Side-chain substitutions in an antibody against an Hpt domain

The starting design was an antibody Fv modelled against a largely helical surface of an Hpt domain-containing protein from Planctomycetota. All structures and binding effects described here were computed, not measured.

Target sequence: MPVPPNTPGPQSQQSPIVSEFASDPDMAELVALFVQEMPARLASLKASWQSQELSEVQRLAHQIKGASGGYGFSQVGSAAAALEKSLIALSEGSSRSSTDELRSKFDELISLCQRVRT

Starting design, numbered sequentially along each chain: VH: QVQLVQSGAEVKKPGASVKVSCKASGYISPKDIINWVRQATGQGLEWMGGMVPFMEPAGYAQKFQGRVTMTTNTAISTAYMELSSLRSEDTAVYYCVRAYHYSSGGKGSSYLDPWGQGTLVTVSS VL: QSVLTQPPSASGTPGQRVTISCSGSSSNIGRYHVSWYQQLPGTAPKLLIYSNNKRPSGVPDRFSGSKSGTSASLAIGGLQSEDEADYYCAARDGPSPLTQVFGGGTRLTVL

Backbone model:
């Protein structure tokens, strides 16, 4: 059987992101749980964004930040933290025209989450 | 040495909810699954559910599905178990416990250590 | 009904050897490691045996565990009065690493 070609992730995200714990057999199943849950997290995040439910986007970003950091996806965790921080600032009345910055952070987080693999 | 310290005893009426906290004093690693186990007086241990400390989804025992919610606040190293629609049969000591996850022969297993001191929840009218 | 089956009671006299069985299935003990817990009256359970047959620090070597097929056994040699307690086996059940099952417990009496 021929080996499938090494194909990058979705068209806009080329390389997969794997866990810092990828070679730790004790972590393998827990990392797999995190990766398995990511499509549902992405769907919730996108739906809340489309509905402009920014408090829900903040809650979901907070969860992704904690989980990503814990399971060795620090780049994803950093993107989630950046989005969460901006949403907290907006909710506290520091709201200037930061809508484009929020969208950019949201898009970055989505892009990184789509690349997460075991 | 990790120690798990739980919130104090609760007395509740049927239909109410209870939220028990479990604070870890020490390092909890991503391999540490927080479990909740209860024990009615004179009865055995009953697994209620477990959750990975940095993820929201938990695995709940089917018996409690729909009535139990397990959450964490990682900033203060605290896990919570909330049980709703309480009945007298829910009177029990509720334990939080760390399940240490490890791999052997390509299969993951765990053992339960340490245990919290237990929280007595009494449901009576 | 507990998923893992233990005898509800066991007894022995000081100095004797007692065994406590734990019967499961291919979805738990047949696939995953067994652990054992001692619960003294009025206290939380304490880890006694992990990884089928390993003792944590502080557990006397007169406690030993074994596993064969879908069954496990806890043996207590040189029985002492302070061994009077409830004993529980536990294991992962099924494909989720989150799911644990317990035996129904065995009340050990030291005569």
């Amino acid at each position: 059987m021929p080996v499938p070609p090494n194909t990058p992730g979705p068209q806009s995200q080329q390389s997969p992101i794997v866990s810092e714990f990828a070679s730790d057999p004790d972590m393998a199943e827990l990392v797999a749980l995190f990766v398995q849950e990511m499509p549902a997290r992405l769907a919730s995040l996108k739906a809340s964004w489309q509905s402009q439910e920014l408090s829900e986007v903040q809650r979901l970003a907070h969860q992704i930040k904690g989980a990503s950091g814990g399971y060795g996806f620090s780049q994803v965790g950093s993107a989630a933290a950046a989005l969460e921080k901006s949403l907290i600032a907006l909710s506290e009345g520091s709201s200037r025209s930061s809508t484009d910055e929020l969208r950019s952070k949201f898009d970055e987080l989505i892009s990184l989450c789509q690349r997460v693999r075991t | 040495q990790v120690q798990l310290v739980q919130s104090g005893a609760e007395v509740k009426k049927p239909g109410a909810s209870v939220k028990v906290s479990c604070k870890a004093s020490g390092y909890i690693s991503p391999k540490d699954i927080i479990n909740w186990v209860r024990q009615a007086t004179g009865q055995g241990l009953e697994w209620m559910g477990g959750m990975v400390p940095f993820m929201e989804p938990a695995g709940y025992a089917q018996k409690f599905q729909g009535r139990v919610t397990m959450t964490t606040n990682t900033a203060i190293s605290t896990a919570y178990m909330e049980l709703s629609s309480l009945r007298s049969e829910d009177t029990a000591v509720y334990y939080c416990v760390r399940a240490y996850h490890y791999s052997s022969g390509g299969k993951g297993s765990s053992y339960l250590d340490p245990w919290g001191q237990g929280t007595l929840v009494t449901v009576s009218s | 009904q507990s998923v893992l089956t233990q005898p509800p009671s066991a007894s022995g006299t000081p100095g004797q050897r007692v065994t406590i069985s734990c019967s499961g299935s291919s979805s738990n003990i047949g696939r995953y490691h067994v652990s054992w817990y001692q619960q003294l009256p009025g206290t939380a359970p304490k880890l006694l045996i992990y990884s089928n047959n390993k003792r944590p620090s502080g557990v006397p070597d007169r406690f030993s565990g074994s596993k064969s097929g879908t069954s496990a056994s806890l043996a207590i040699g040189g029985l002492q009065s302070e061994d009077e307690a409830d004993y529980y086996c536990a294991a992962r059940d099924g494909p989720s690493p989150l799911t644990q099952v317990f035996g129904g417990g065995t009340r050990l009496t030291v005569l």

Heavy-chain CDR-H2 lay across target L33, F34, A67 and Y71, with heavy-chain P30 of CDR-H1 also resting on Y71. CDR-H3 met target P25, D26, E29 and L30, while light-chain R92 formed a salt bridge with target E29.

The first variant changed M to V at heavy-chain position 55, where methionine lay against target L33, F34 and Y71. The substitution made no clear difference to predicted binding and was not kept. Valine reached the same residues, suggesting that this hydrophobic patch could accept a shorter side chain.

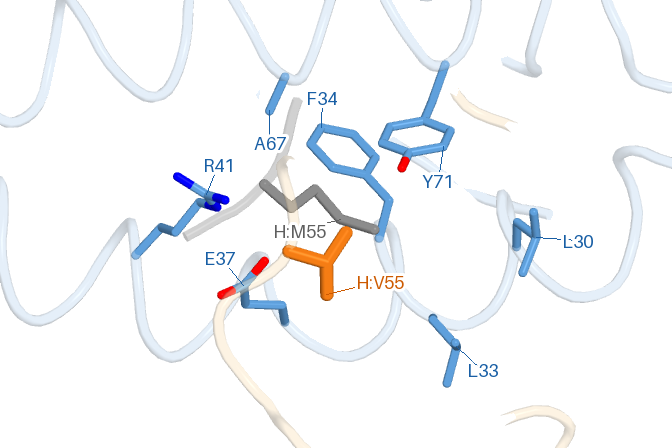
Heavy-chain M to V at position 55 near target L33, F34 and Y71, with the old side chain gray, the new one orange and target residues blue. Here and below, any dashes link polar atoms that lie close in one sampled model; some don't hold up in repeat predictions, and the text doesn't count them.

Three heavy-chain substitutions came next: V to I at position 52, M to F at 55 and Y to F at 102. V52 had touched target Y71, M55 had occupied the hydrophobic patch, and Y102 had grazed target D26. Together they improved predicted binding and were carried forward. I52 met target L33 instead, and F102 still only grazed D26. F55 added target R41 and A67 to its neighbors, with a backbone hydrogen bond to R41. Fuller packing may have helped, but no single substitution could be credited.

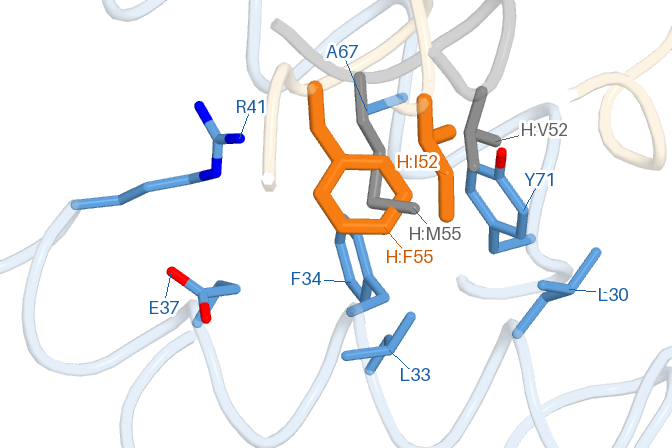
Heavy-chain M to F at position 55 and V to I at 52, near target L33, F34, R41 and Y71.

P to M at heavy-chain position 57 replaced a proline resting on target E37. It strengthened modelled binding and was kept. Methionine touched both E37 and L33 of the target, although light-chain L98 lost contact with L33. The longer, flexible side chain probably extended the hydrophobic surface of CDR-H2.

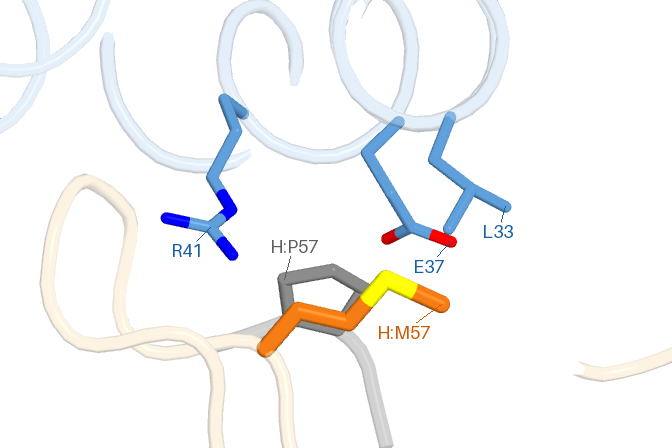
Heavy-chain P to M at position 57, near target L33, E37 and R41.

P to H at light-chain position 97 altered a CDR-L3 residue lying against target E29 and L33. Predicted binding deteriorated relative to the best design so far, so proline stayed. Histidine kept these contacts and hydrogen-bonded to E29, as did heavy-chain H101, while heavy-chain F55 lost target A67. The new bonds may not have repaid the cost of stripping water from polar groups or losing proline's rigidity.

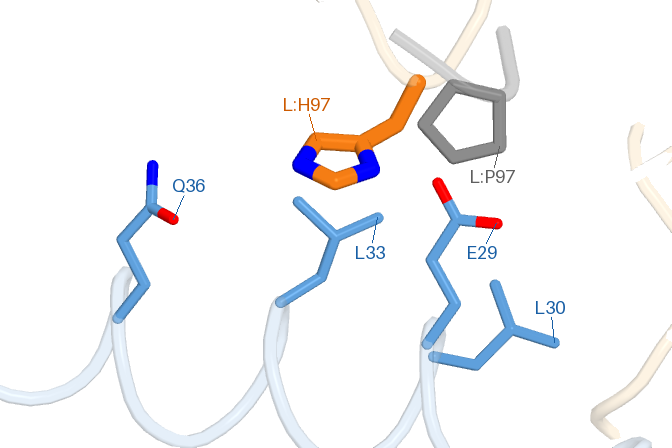
Light-chain P to H at position 97, near target E29 and L33.

F to M at heavy-chain position 55 removed the ring touching target L33, F34, A67 and Y71. This variant's predicted affinity rose, making it the best design so far. Methionine exchanged A67 for target L30 and retained the backbone bond to R41, while heavy-chain E56 regained packing against target Q63. A flexible chain apparently fitted better than the ring, suggesting that the earlier joint gain came from position 52, 102 or both.

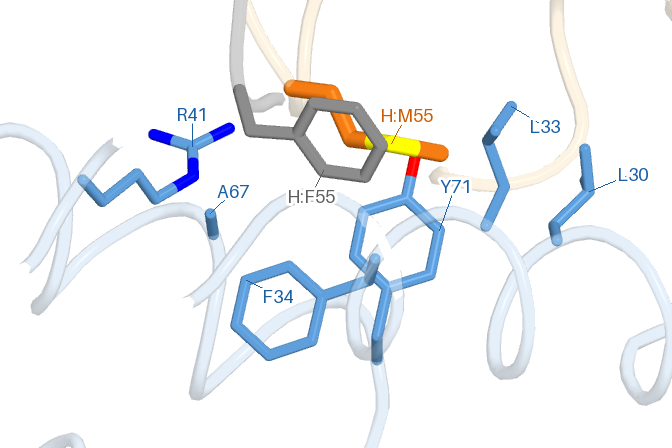
Heavy-chain F to M at position 55, near target L30, L33, F34 and Y71.

The next variant combined K to H at heavy-chain position 31 with S to D at heavy-chain position 109. K31 had touched target M27 and formed a salt bridge with D26; S109 had no lasting target contact. The pair was predicted to make the antibody bind better, and both were retained. H31 lay against D26 and M27 without the salt bridge, D109 made no lasting contact, and heavy-chain F102 settled onto D26. That closer packing may have contributed, though the substitutions were not tested separately.

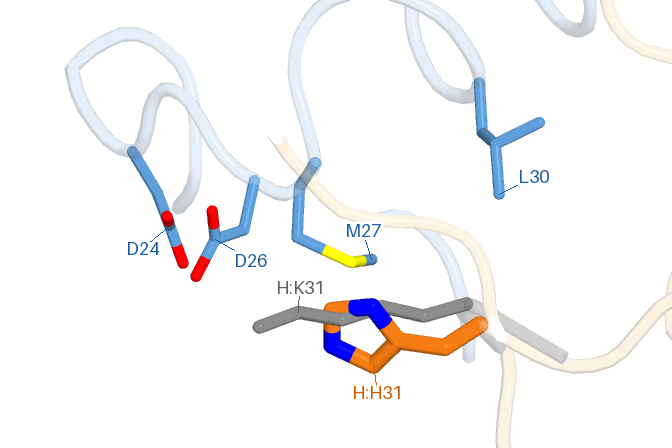
Heavy-chain K to H at position 31, near target D26 and M27.

P to L at light-chain position 95 changed a residue that only brushed target E29. It left computed binding essentially alone and was not adopted. Leucine remained just as peripheral, which probably explained the result, although light-chain P97 gained contact with target L30.

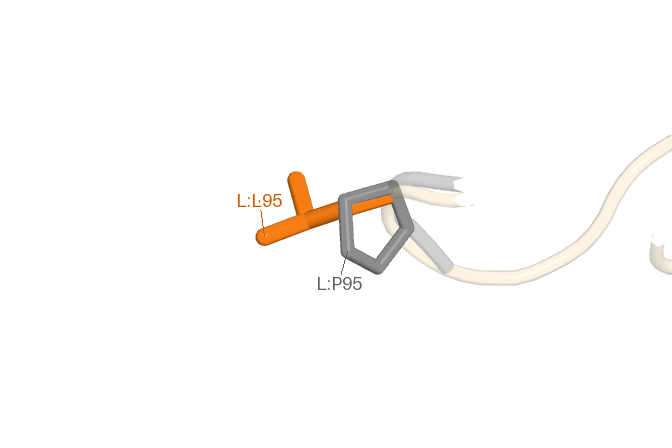
Light-chain P to L at position 95, with no target residue close enough to show.

E to T at heavy-chain position 56 was paired with P to H at light-chain position 97. E56 had touched and hydrogen-bonded to target Q63, and P97 had rested on target E29. The pair weakened predicted binding and was dropped. Threonine touched Q63 without the hydrogen bond, while histidine again bonded to E29 and touched L33. Its earlier result made histidine the likelier cause.

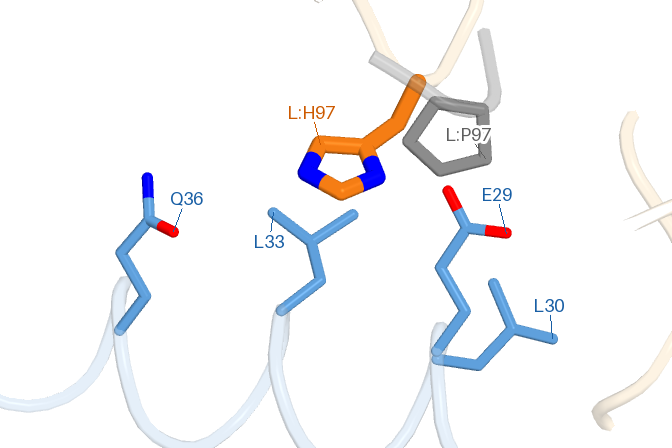
Light-chain P to H at position 97, near target E29, L30 and L33.

P to Y at light-chain position 95 again replaced the proline skimming target E29. Modelled binding held steady, and proline was retained. Even tyrosine scarcely reached E29, suggesting that extra bulk here had little to pack against.

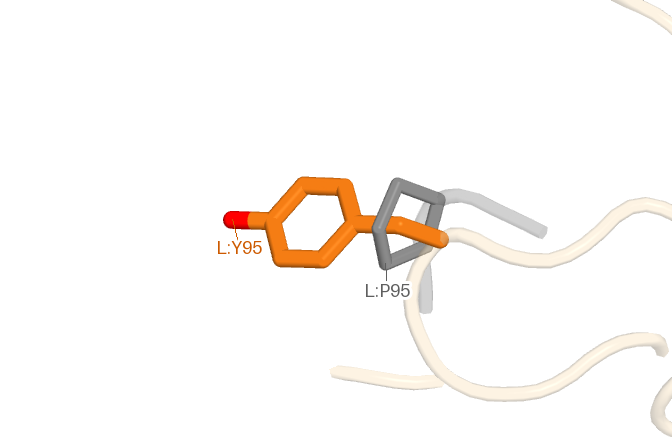
Light-chain P to Y at position 95, with no target residue close enough to show.

In the heavy chain, M to R at position 57 was combined with F to D at 102. M57 had covered target L33 and E37, and F102 had leaned on D26. Predicted affinity sank far below that of the best design so far, and neither was kept. Arginine retained L33 and formed a salt bridge with E37, but aspartate made no stable contact. The antibody shifted, and heavy-chain P30 lost its packing and backbone bond to target Y71. Repulsion between heavy-chain D102 and target D26 was plausible, though arginine could also have contributed.

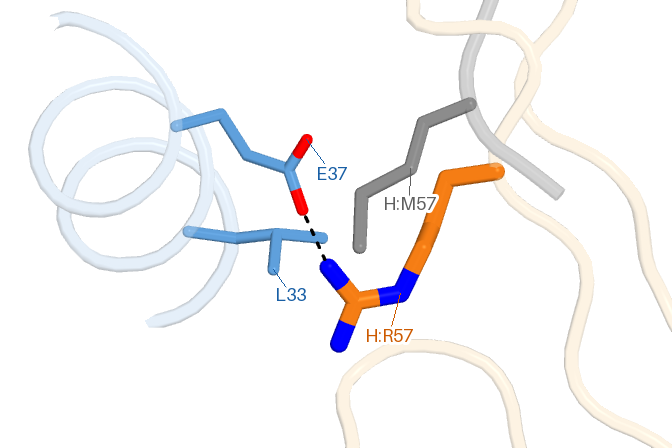
Heavy-chain M to R at position 57, near target L33 and E37.

F to L at heavy-chain position 102 changed only the ring lying on target D26. It made the antibody bind worse in the prediction, so phenylalanine stayed. Leucine still touched D26, but neighboring heavy-chain S103 lost target P25 and rearranged its hydrogen bonding to D26. The flat ring may have supported a more favorable CDR-H3 shape.

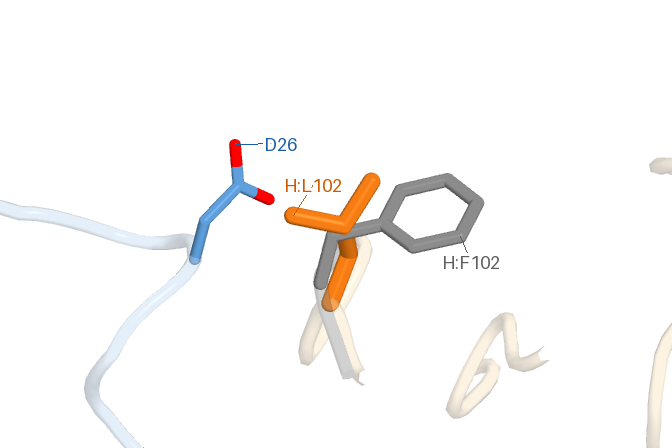
Heavy-chain F to L at position 102, near target D26.

Another variant combined F to N at heavy-chain position 54, S to N at heavy-chain position 103 and R to I at light-chain position 92. F54 had touched target G70 and Y71, S103 had engaged P25 and D26, and R92 had paired with E29. The combination worsened computed binding and was discarded. N103 preserved serine's contacts, but N54 lost G70, I92 lost the salt bridge, and heavy-chain M55 lost target L30. Any of these losses could have mattered.

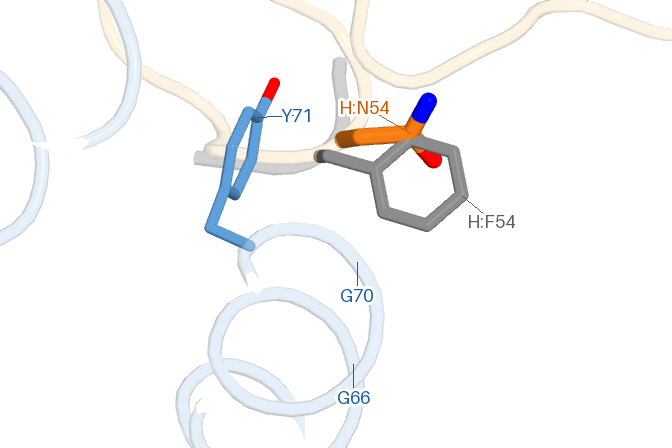
Heavy-chain F to N at position 54, near target G66, G70 and Y71.

G to S at heavy-chain position 108 accompanied P to I at light-chain position 95; both original residues had only grazed target E29. Predicted binding stayed much as it was, and neither was adopted. Serine hydrogen-bonded to E29, while isoleucine remained marginal. The new bond perhaps merely replaced one with water.

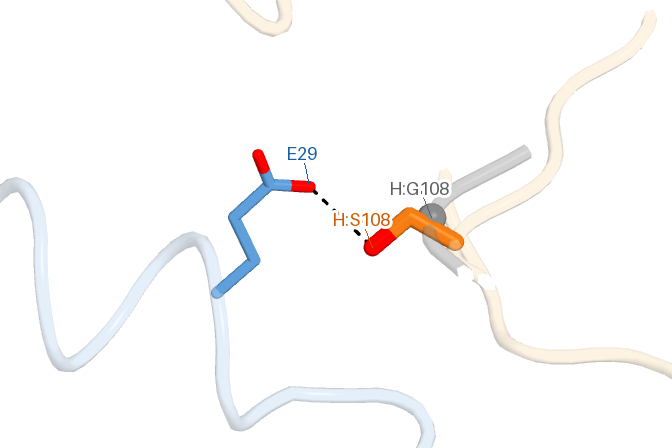
Heavy-chain G to S at position 108, near target E29.

The heavy chain then received F to G at position 54, F to Y at 102 and S to N at 103. F54 had covered target G70 and Y71, F102 had touched D26, and S103 had met P25 and D26. Modelled binding deteriorated sharply, and the variant was rejected. G54 and Y102 hardly reached the target, and heavy-chain P30 lost its packing against G70 and Y71, although N103 stayed engaged. Target glycines leave room for a ring to lie close to the helix, so removing F54 probably left a gap, but its effect was not isolated.

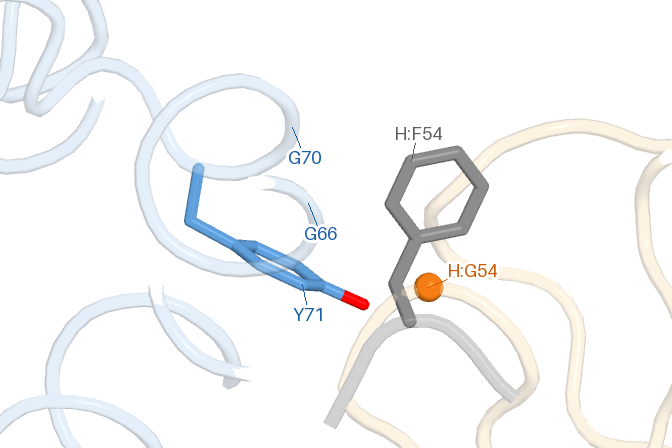
Heavy-chain F to G at position 54, near target G66, G70 and Y71.

E to T at heavy-chain position 56 was also combined with P to Y at light-chain position 97, replacing residues that contacted target Q63 and E29, respectively. Expected affinity stayed level with the best design so far, which was retained. Threonine again lost the Q63 hydrogen bond, while tyrosine lay against E29 and L33. Either both substitutions were tolerated, or added packing offset the lost bond.

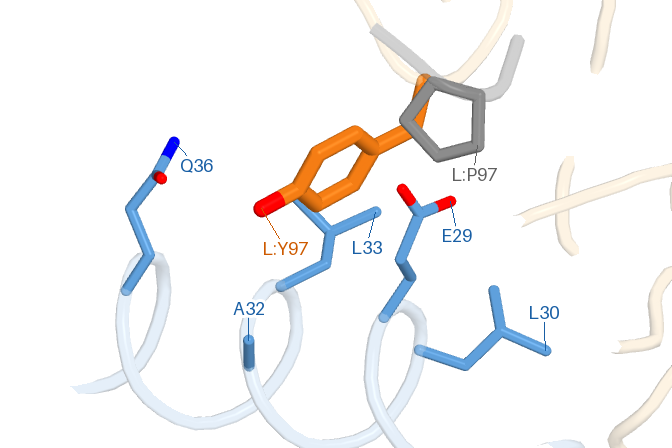
Light-chain P to Y at position 97, near target E29, A32 and L33.

The best design overall was predicted to bind far better than the start, with a confidently modelled interface. Its substitutions were all in the heavy chain: K to H at position 31, V to I at 52, P to M at 57, Y to F at 102 and S to D at 109.

Final design: VH: QVQLVQSGAEVKKPGASVKVSCKASGYISPHDIINWVRQATGQGLEWMGGMIPFMEMAGYAQKFQGRVTMTTNTAISTAYMELSSLRSEDTAVYYCVRAYHFSSGGKGDSYLDPWGQGTLVTVSS VL: QSVLTQPPSASGTPGQRVTISCSGSSSNIGRYHVSWYQQLPGTAPKLLIYSNNKRPSGVPDRFSGSKSGTSASLAIGGLQSEDEADYYCAARDGPSPLTQVFGGGTRLTVL

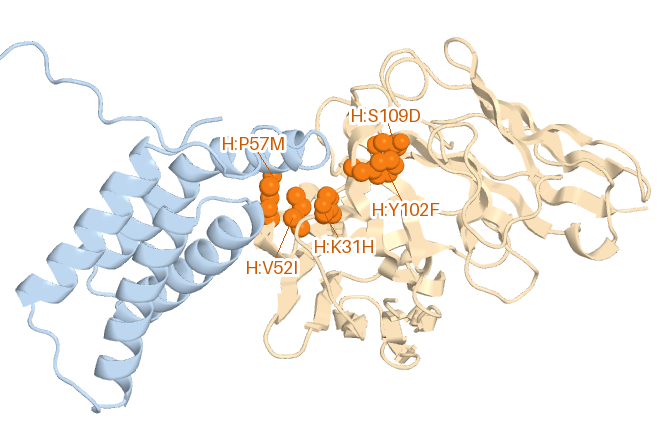
The final complex, with the target pale blue, the binder pale orange and side chains that differ from the start shown as orange spheres.

The predictions favored hydrophobic coverage of target L30, L33, F34, G70 and Y71, supplied by flexible methionines at heavy-chain positions 55 and 57, an aromatic ring at 54 and proline at 30. Around target D26 they favored heavy-chain F102, alongside H31 and S103. The best design also retained polar contacts from heavy-chain E56 to target Q63 and from light-chain R92 to target E29, whereas light-chain position 95 tolerated varied side chains. The predictions argued against histidine at light-chain position 97, leucine at heavy-chain position 102, and combinations that removed the heavy-chain F54 ring or placed an acid beside target D26. Added hydrogen bonds or salt bridges did not reliably improve predicted binding; close, well-fitted packing was the better guide.